Mutating a minibinder against NusB

The target is NusB, a bacterial transcription antitermination protein, here from Rhodospirillales. Its site is a surface of helices and loops where aromatic and other nonpolar side chains lie among glutamines and charged residues.

Target sequence: MTVNPSVARRSAARLVAVQVLYQMEMTATSAEQALVDDRDRRSEAKRGPIAEPDSSLLGRIVRGVSADTKPLDLRIGDALSGDWTVERLEAVLRAILRAGAWELEARPQTPARVCISEWVDVAHAFYSGPEPGLVNAVLDRLGQAIRPGEMGRGN

Starting binder, 93 residues: GLQKHLHELSDIVIEEFKDNPEVKDQVVKILNESKKIKVDSFAEIDEILKKDAKKIAKLVKDPEIRRKSRAKVADLAFEKTMEFSEEEKKKNQ

Backbone model:
């Protein structure tokens, strides 16, 4: 069984994007510097267990989230239930939700259900508890708001 | 739990800087104070490490080494957080 190399590189890009977004938040660095630091980190390391990330997708996620963080957080906040706020989320979980919300809005060529599934898979790489379910619920709600024709009736 | 995670992460950061005479004694001081902070969430650990990375970076004179030192603390935090999550998965199974 062989995974399509392009699919594997895009899945890797999403995972690495979470690490880069975490770096930016923790160090208050620009998207461009964090992307440089990521390339340096990976070139100095021996080969990791994941595929080489699709650099175009990685760059677009990181730069896109960085450019629109406030609007993304507002949309995420509206989709969170109860007294949850984006600021109270774990930094990794916040990065996943920001990147997923960005991709739903910015990349209509990727079907919403595929986009959501990919980001839930990323959450499974970091969590064994309820967090992947939360990512699914939040991104599903955002998908219904951003892409109502695609999500609401077609299922 | 989370308190043990903060202690282990602090020790990893101390070890990373042990061979840098410019900063090593102050890094030990910074991280030993951080170990005393009671934490109830990863978000609180994130905030502690964010502040500590900034403090450590300010000890370094060379701007490029300063930036890389801050980034290294964040890398260690990310990697240890993933290891902690894997350990918690095993306990809950």

The binder meets NusB with its third and fourth helices. Each design is compared with the parent sequence, the best one so far, and its mutations carry forward only where stated. All structures and binding effects here come from computation, and none is an experimental finding.

1. What happens when binder Asp75, in helix 4, is changed to Tyr? The mutation is predicted to diminish binding. Asp75 forms a salt bridge with target Arg41 and a hydrogen bond with target Gln23. Tyrosine rests against target Gln19 and Arg41 but makes neither bond. The neutral ring probably cannot make up for the lost charge pairing.

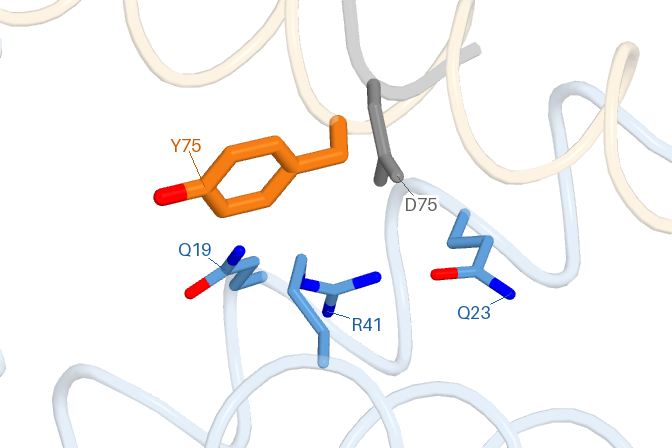
Binder Asp75 to Tyr, with the old side chain in gray, the new one in orange, and target Gln19, Gln23 and Arg41 in blue. Each close-up shows one of several predicted models, with close polar atoms joined by dashes; only those that persist from model to model count as bonds in the text.

2. How does Phe78 to Ser, in binder helix 4, fare? It scores far below the parent sequence. The phenyl ring lies against target Gln19, Tyr22, Val92 and Phe126, and with serine the binder cannot be placed reliably. A small polar side chain likely leaves this largely nonpolar patch uncovered.

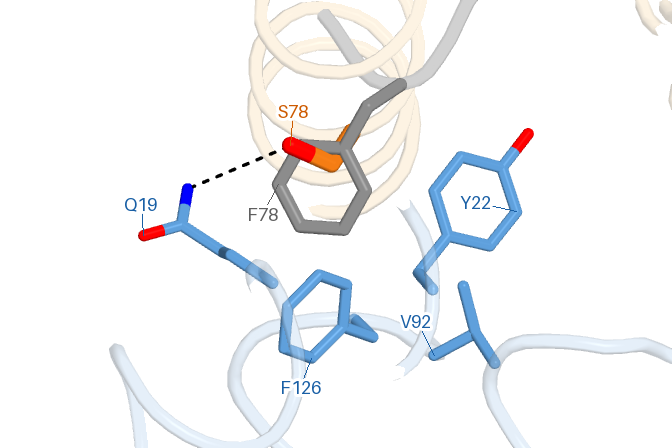
Binder Phe78 to Ser, with target Gln19, Tyr22, Val92 and Phe126.

3. What do Phe42 to Asn and Asp46 to Trp do together in binder helix 3? They bring a large predicted loss. In the parent sequence, Phe42 leans on target Glu90, and Asp46 hydrogen bonds to the backbone of target Ala91. The new complex is too uncertain to inspect. Lost packing, a lost bond or the bulk of tryptophan could each be responsible.

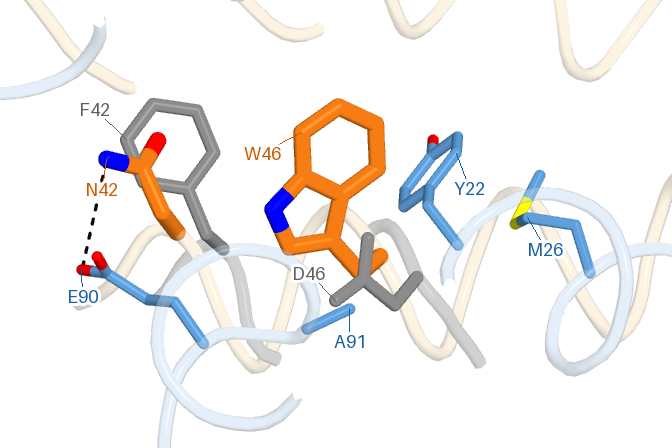
Binder Asp46 to Trp and Phe42 to Asn, with target Tyr22, Met26, Glu90 and Ala91.

4. What follows from Arg70 to Leu and Ser85 to Phe, both in binder helix 4? The pair is predicted to boost binding, and this design becomes the parent sequence. Leu70 stays against target Thr27 but gives up arginine's hydrogen bond to its backbone. Ser85 only grazes target Phe126, whereas Phe85 settles against target Tyr127. Elsewhere, binder Ala71 and Asp75 lose their hydrogen bonds to target Gln23. Added nonpolar contact plausibly outweighs the lost bonds, though neither mutation can be credited alone.

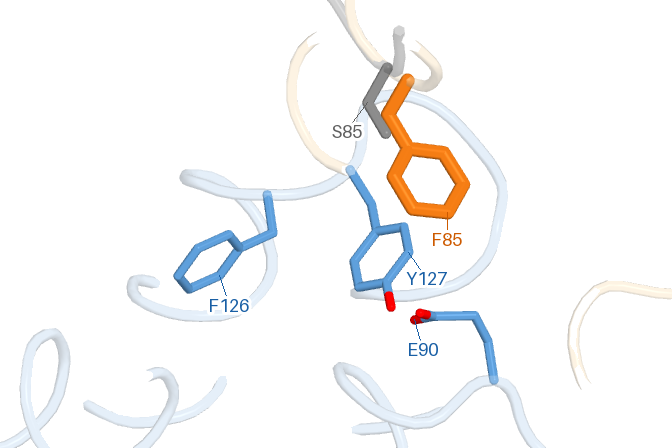
Binder Ser85 to Phe, with target Glu90, Phe126 and Tyr127.

5. How does the binder respond to Phe78 to Trp with Lys89 to Tyr in helix 4? The predicted effect is strongly negative. Phe78 occupies the patch around target Tyr22 and Phe126, while Lys89 touches target Ser128. No dependable binding arrangement emerges for the variant. Tryptophan may be too large for the space, but the change at position 89 could also contribute.

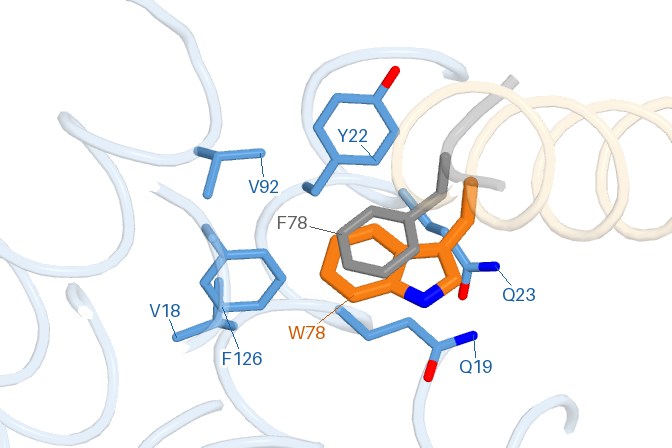
Binder Phe78 to Trp, with target Val18, Gln19, Tyr22, Gln23, Val92 and Phe126.

6. What is the effect of Lys50 to Thr in binder helix 3 with Ala77 to Met in helix 4? The design scores far below the parent sequence. Lys50 lies along target Glu25 and Met26 and forms a salt bridge with Glu25, although it is also near the positive Arg94 of the target. Threonine keeps only a faint contact with Met26. Met77, like the alanine it replaces, hardly engages the target, just brushing Tyr22 and Met26. Losing lysine's reach and charge is one plausible cost, and the added bulk at 77 is another.

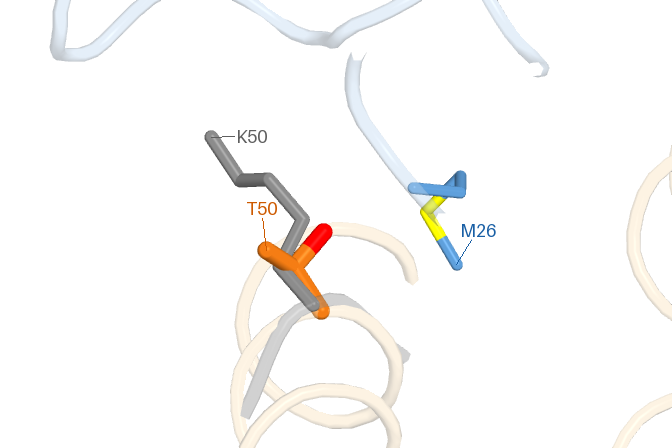
Binder Lys50 to Thr beside target Met26, with the old binder laid onto the new pose.

7. What happens with Arg67 to Asn in binder helix 4? The result is a predicted gain, and the mutation joins the parent sequence. Arg67 rests on target Gln33, which the shorter asparagine scarcely reaches. Farther along the helix, binder Phe85 gains contact with target Val92, and binder Lys89 with target Tyr127. The benefit may come from a small resettling of the helix, since the local contacts do not explain it.

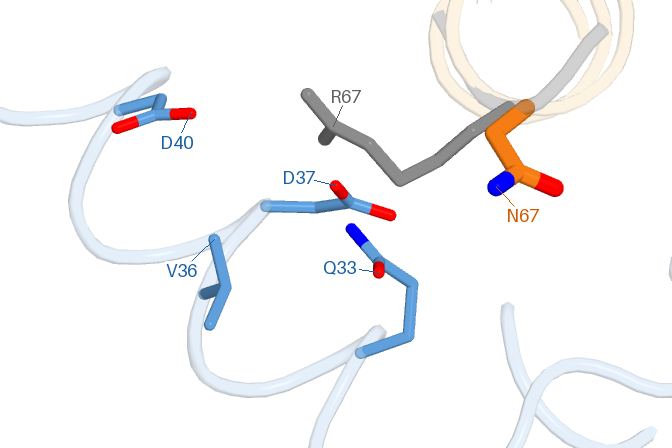
Binder Arg67 to Asn, with target Gln33, Val36, Asp37 and Asp40.

8. How do the neighboring mutations Ala74 to Asn and Asp75 to Arg fare in binder helix 4? They are predicted to diminish binding sharply. Ala74 sits against target Gln23, while Asp75 now hydrogen bonds to target Gln19 and still pairs with target Arg41. The variant has no trustworthy placement. Arginine would put a positive charge beside Arg41 and asparagine might crowd Gln23, but their effects cannot be separated.

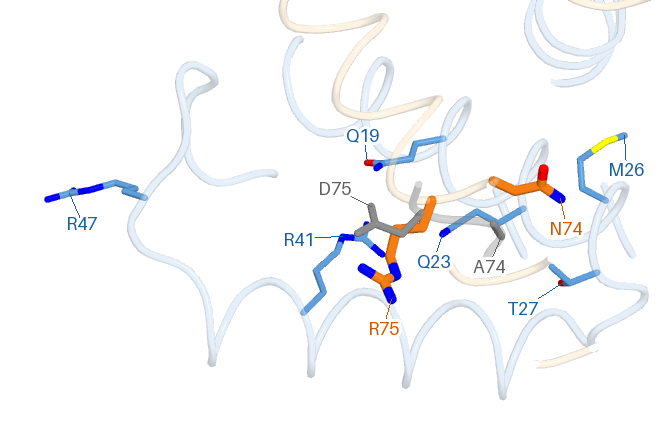
Binder Asp75 to Arg and Ala74 to Asn, with target Gln19, Gln23, Met26, Thr27, Arg41 and Arg47.

9. What comes of Asp46 to His in binder helix 3 with Glu88 to Leu in helix 4? A large predicted loss follows. Asp46 touches target Met26 and Ala91 and bonds to the Ala91 backbone, whereas Glu88 only skims target Ser128. How the variant docks is unresolved. Histidine may fail to reproduce aspartate's hydrogen bond, though a role for position 88 cannot be excluded.

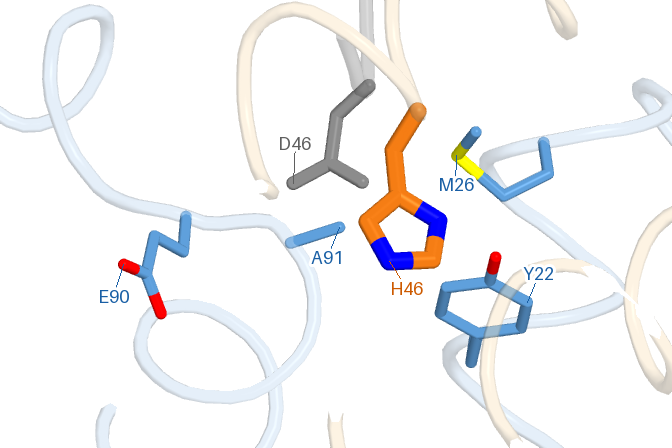
Binder Asp46 to His, with the variant laid onto the earlier design's pose beside target Tyr22, Met26, Glu90 and Ala91.

10. What does Phe78 to Gln do in binder helix 4? Its predicted effect is strongly negative. The ring that meets target Gln19, Tyr22 and Phe126 is gone, and no convincing complex forms in the model. Glutamine is longer than serine but also fares badly, suggesting that the patch needs a nonpolar surface as well as reach.

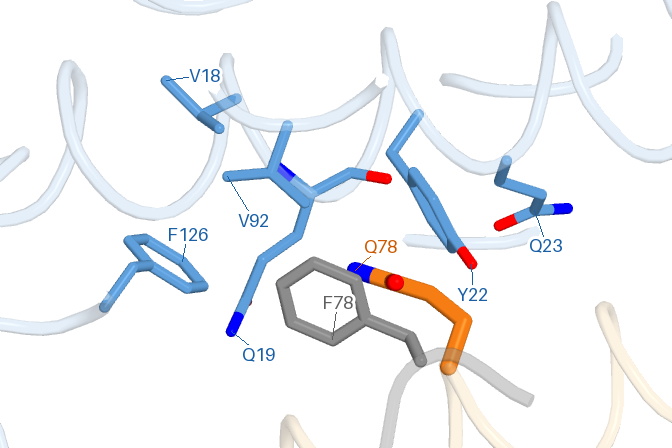
Binder Phe78 to Gln, with target Val18, Gln19, Tyr22, Gln23, Val92 and Phe126.

11. How does Ala77 to Leu, in binder helix 4, compare with the parent sequence? It scores far below it. Both side chains touch target Tyr22, so leucine adds no new partner. Meanwhile binder Ala53 loses contact with target Thr27, binder Asp75 loses its hydrogen bond to target Gln19, and binder Lys89 leaves target Tyr127. The larger side chain may wedge the surfaces apart, which would also fit the result with methionine in design 6.

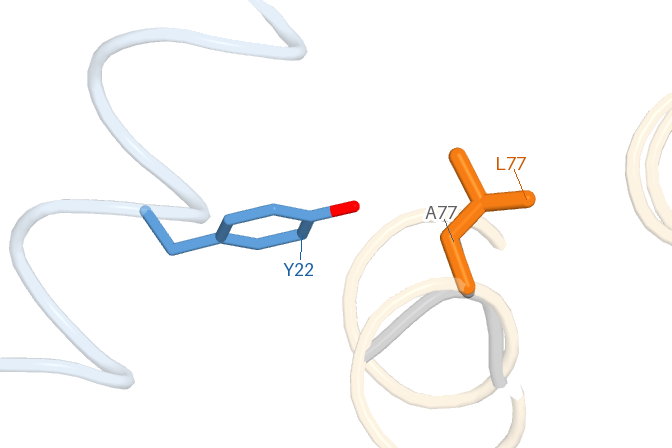
Binder Ala77 to Leu, beside target Tyr22.

12. What about Phe78 to Arg in the same binder helix? It is predicted to diminish binding greatly. Phenylalanine's contacts with target Gln19, Tyr22 and Phe126 give way to a complex too uncertain to read. Burying a positive charge in this patch is probably costly, however long the side chain that carries it.

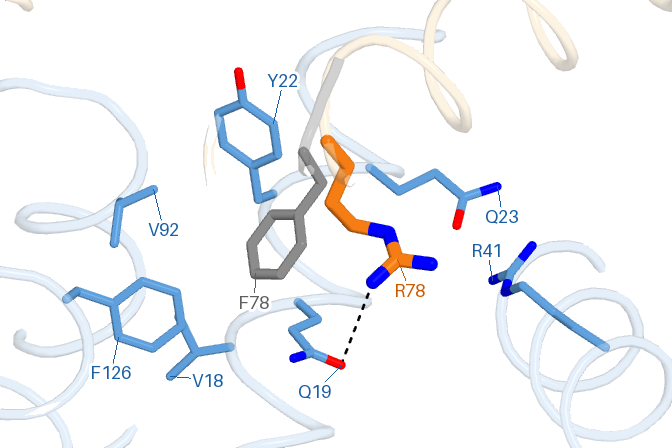
Binder Phe78 to Arg, with target Val18, Gln19, Tyr22, Gln23, Arg41, Val92 and Phe126.

13. What results from Phe78 to Tyr with Phe85 to Thr in binder helix 4? The pair gives a large predicted loss. In the parent sequence both rings touch target Phe126, and Phe85 also meets target Val92 and Tyr127. The model cannot settle on a position for the variant. Tyrosine's hydroxyl may be hard to accommodate, and threonine offers much less nonpolar surface, so either mutation could be at fault.

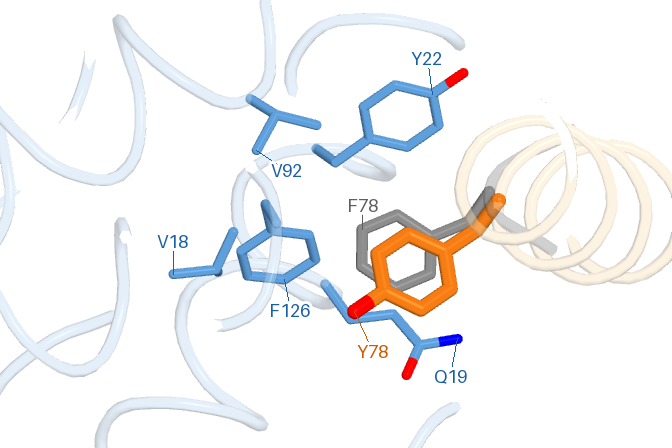
Binder Phe78 to Tyr, with the variant laid onto the earlier design's pose beside target Val18, Gln19, Tyr22, Val92 and Phe126.

14. What is the effect of Glu88 to Asp, toward the end of binder helix 4? The design scores far below the parent sequence. Both acids make only glancing contact with target Ser128, so the local contacts do not explain the drop. Elsewhere, binder Ala53, Ala77 and Phe85 lose contact with target Thr27, Tyr22 and Val92, respectively. Aspartate generally favors helices less than glutamate does, so an indirect effect on the helix is possible.

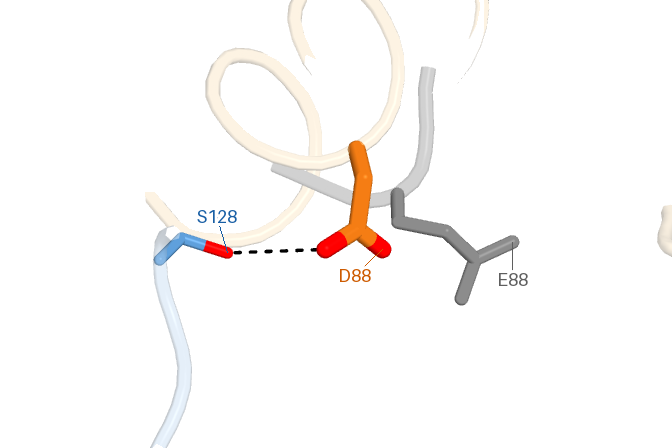
Binder Glu88 to Asp, beside target Ser128.

15. How does the binder fare with Leu70 to Ala and Ala71 to Tyr in helix 4? The predicted effect is negative and large. Leu70 rests on target Thr27 and Ala71 on target Asp37, while the variant yields no reliable structure of the complex. One mutation may leave a gap and the other may cause crowding, but this design does not tell them apart.

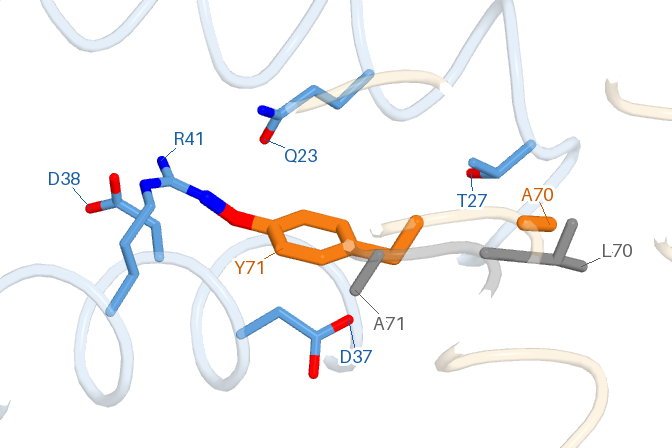
Binder Ala71 to Tyr and Leu70 to Ala, with target Gln23, Thr27, Asp37, Asp38 and Arg41.

16. What do Phe42 to Met and Ala53 to Leu do together in binder helix 3? The design scores above the parent sequence and replaces it. Met42 lies against target Glu90, as phenylalanine does. Ala53 sits against target Thr27, whereas Leu53 only brushes target Met26 and Thr27, and binder Asp46 loses its contact with Met26. These contacts do not account for the gain, and neither mutation is tested alone.

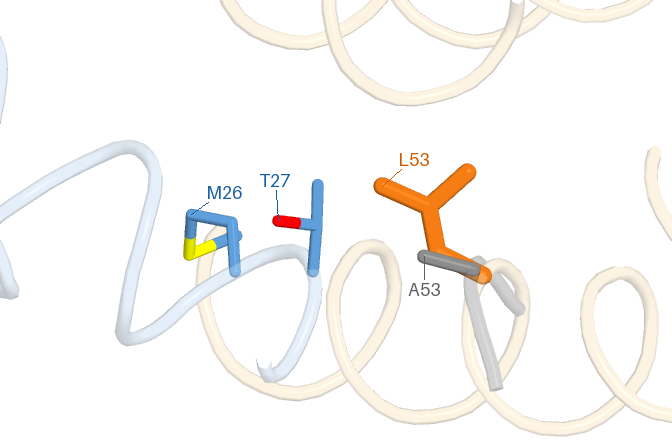
Binder Ala53 to Leu, with target Met26 and Thr27.

17. What follows from Gln26 to Glu and Val28 to Ile in binder helix 2? Predicted binding is essentially unchanged, and the parent sequence stays. Neither position has a lasting contact with NusB before or after, which probably explains why the added charge and bulk matter so little.

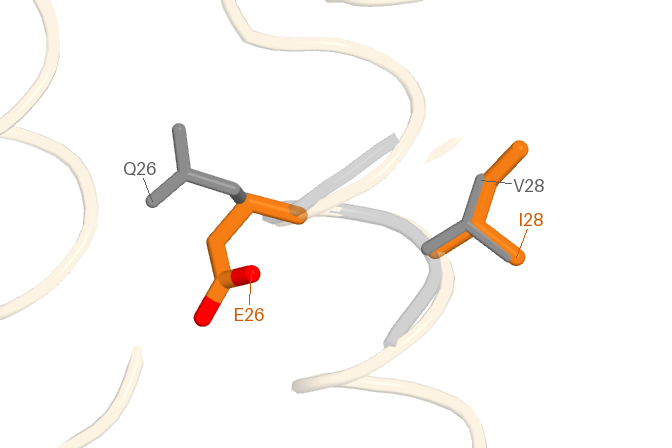
Binder Gln26 to Glu and Val28 to Ile, with no target residue close enough to be drawn.

The best overall is design 16, which scores far above the starting binder in predicted binding. It carries Phe42 to Met, Ala53 to Leu, Arg67 to Asn, Arg70 to Leu and Ser85 to Phe, and its interface is modelled with confidence.

Final binder sequence: GLQKHLHELSDIVIEEFKDNPEVKDQVVKILNESKKIKVDSMAEIDEILKKDLKKIAKLVKDPEIRNKSLAKVADLAFEKTMEFFEEEKKKNQ

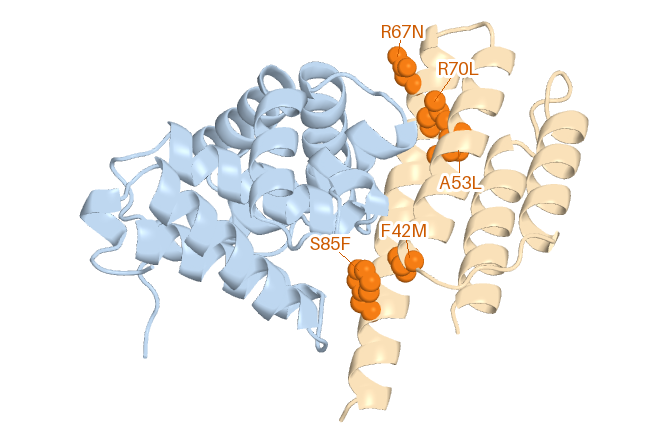
The whole final complex, with the target in pale blue, the binder in pale orange and the side chains that differ from the start as orange spheres.

Against NusB, the predictions favor a nonpolar stripe along binder helix 4. Phe78 is its best supported member, lying against target Val18, Gln19, Tyr22 and Phe126. Ser, Gln and Arg there each bring a large predicted loss, as do Trp and Tyr in paired mutations. Binder Met82 and Phe85 continue the stripe over target Phe126, with Phe85 also covering target Val92 and Tyr127.

Around this stripe, the favored designs keep matched polar groups. Binder Asp75 pairs with target Arg41, binder Lys50 pairs with target Glu25, and binder Asp46 bonds to the backbone of target Ala91. In the final model, binder Lys89 also bonds to the backbone of target His124 and Ala125. Of these binder positions, only 75 is tested alone.

Elsewhere on the binder, the predictions favor Ala77, Asn67 and Glu88. Paired mutations give less direct support to small side chains at 71 and 74 and to nonpolar Met42, Leu53 and Leu70. The changes to avoid are replacing the phenyl ring at 78, removing the acid at 75, adding bulk at 77 and shortening Glu88 to Asp, conservative as that looks.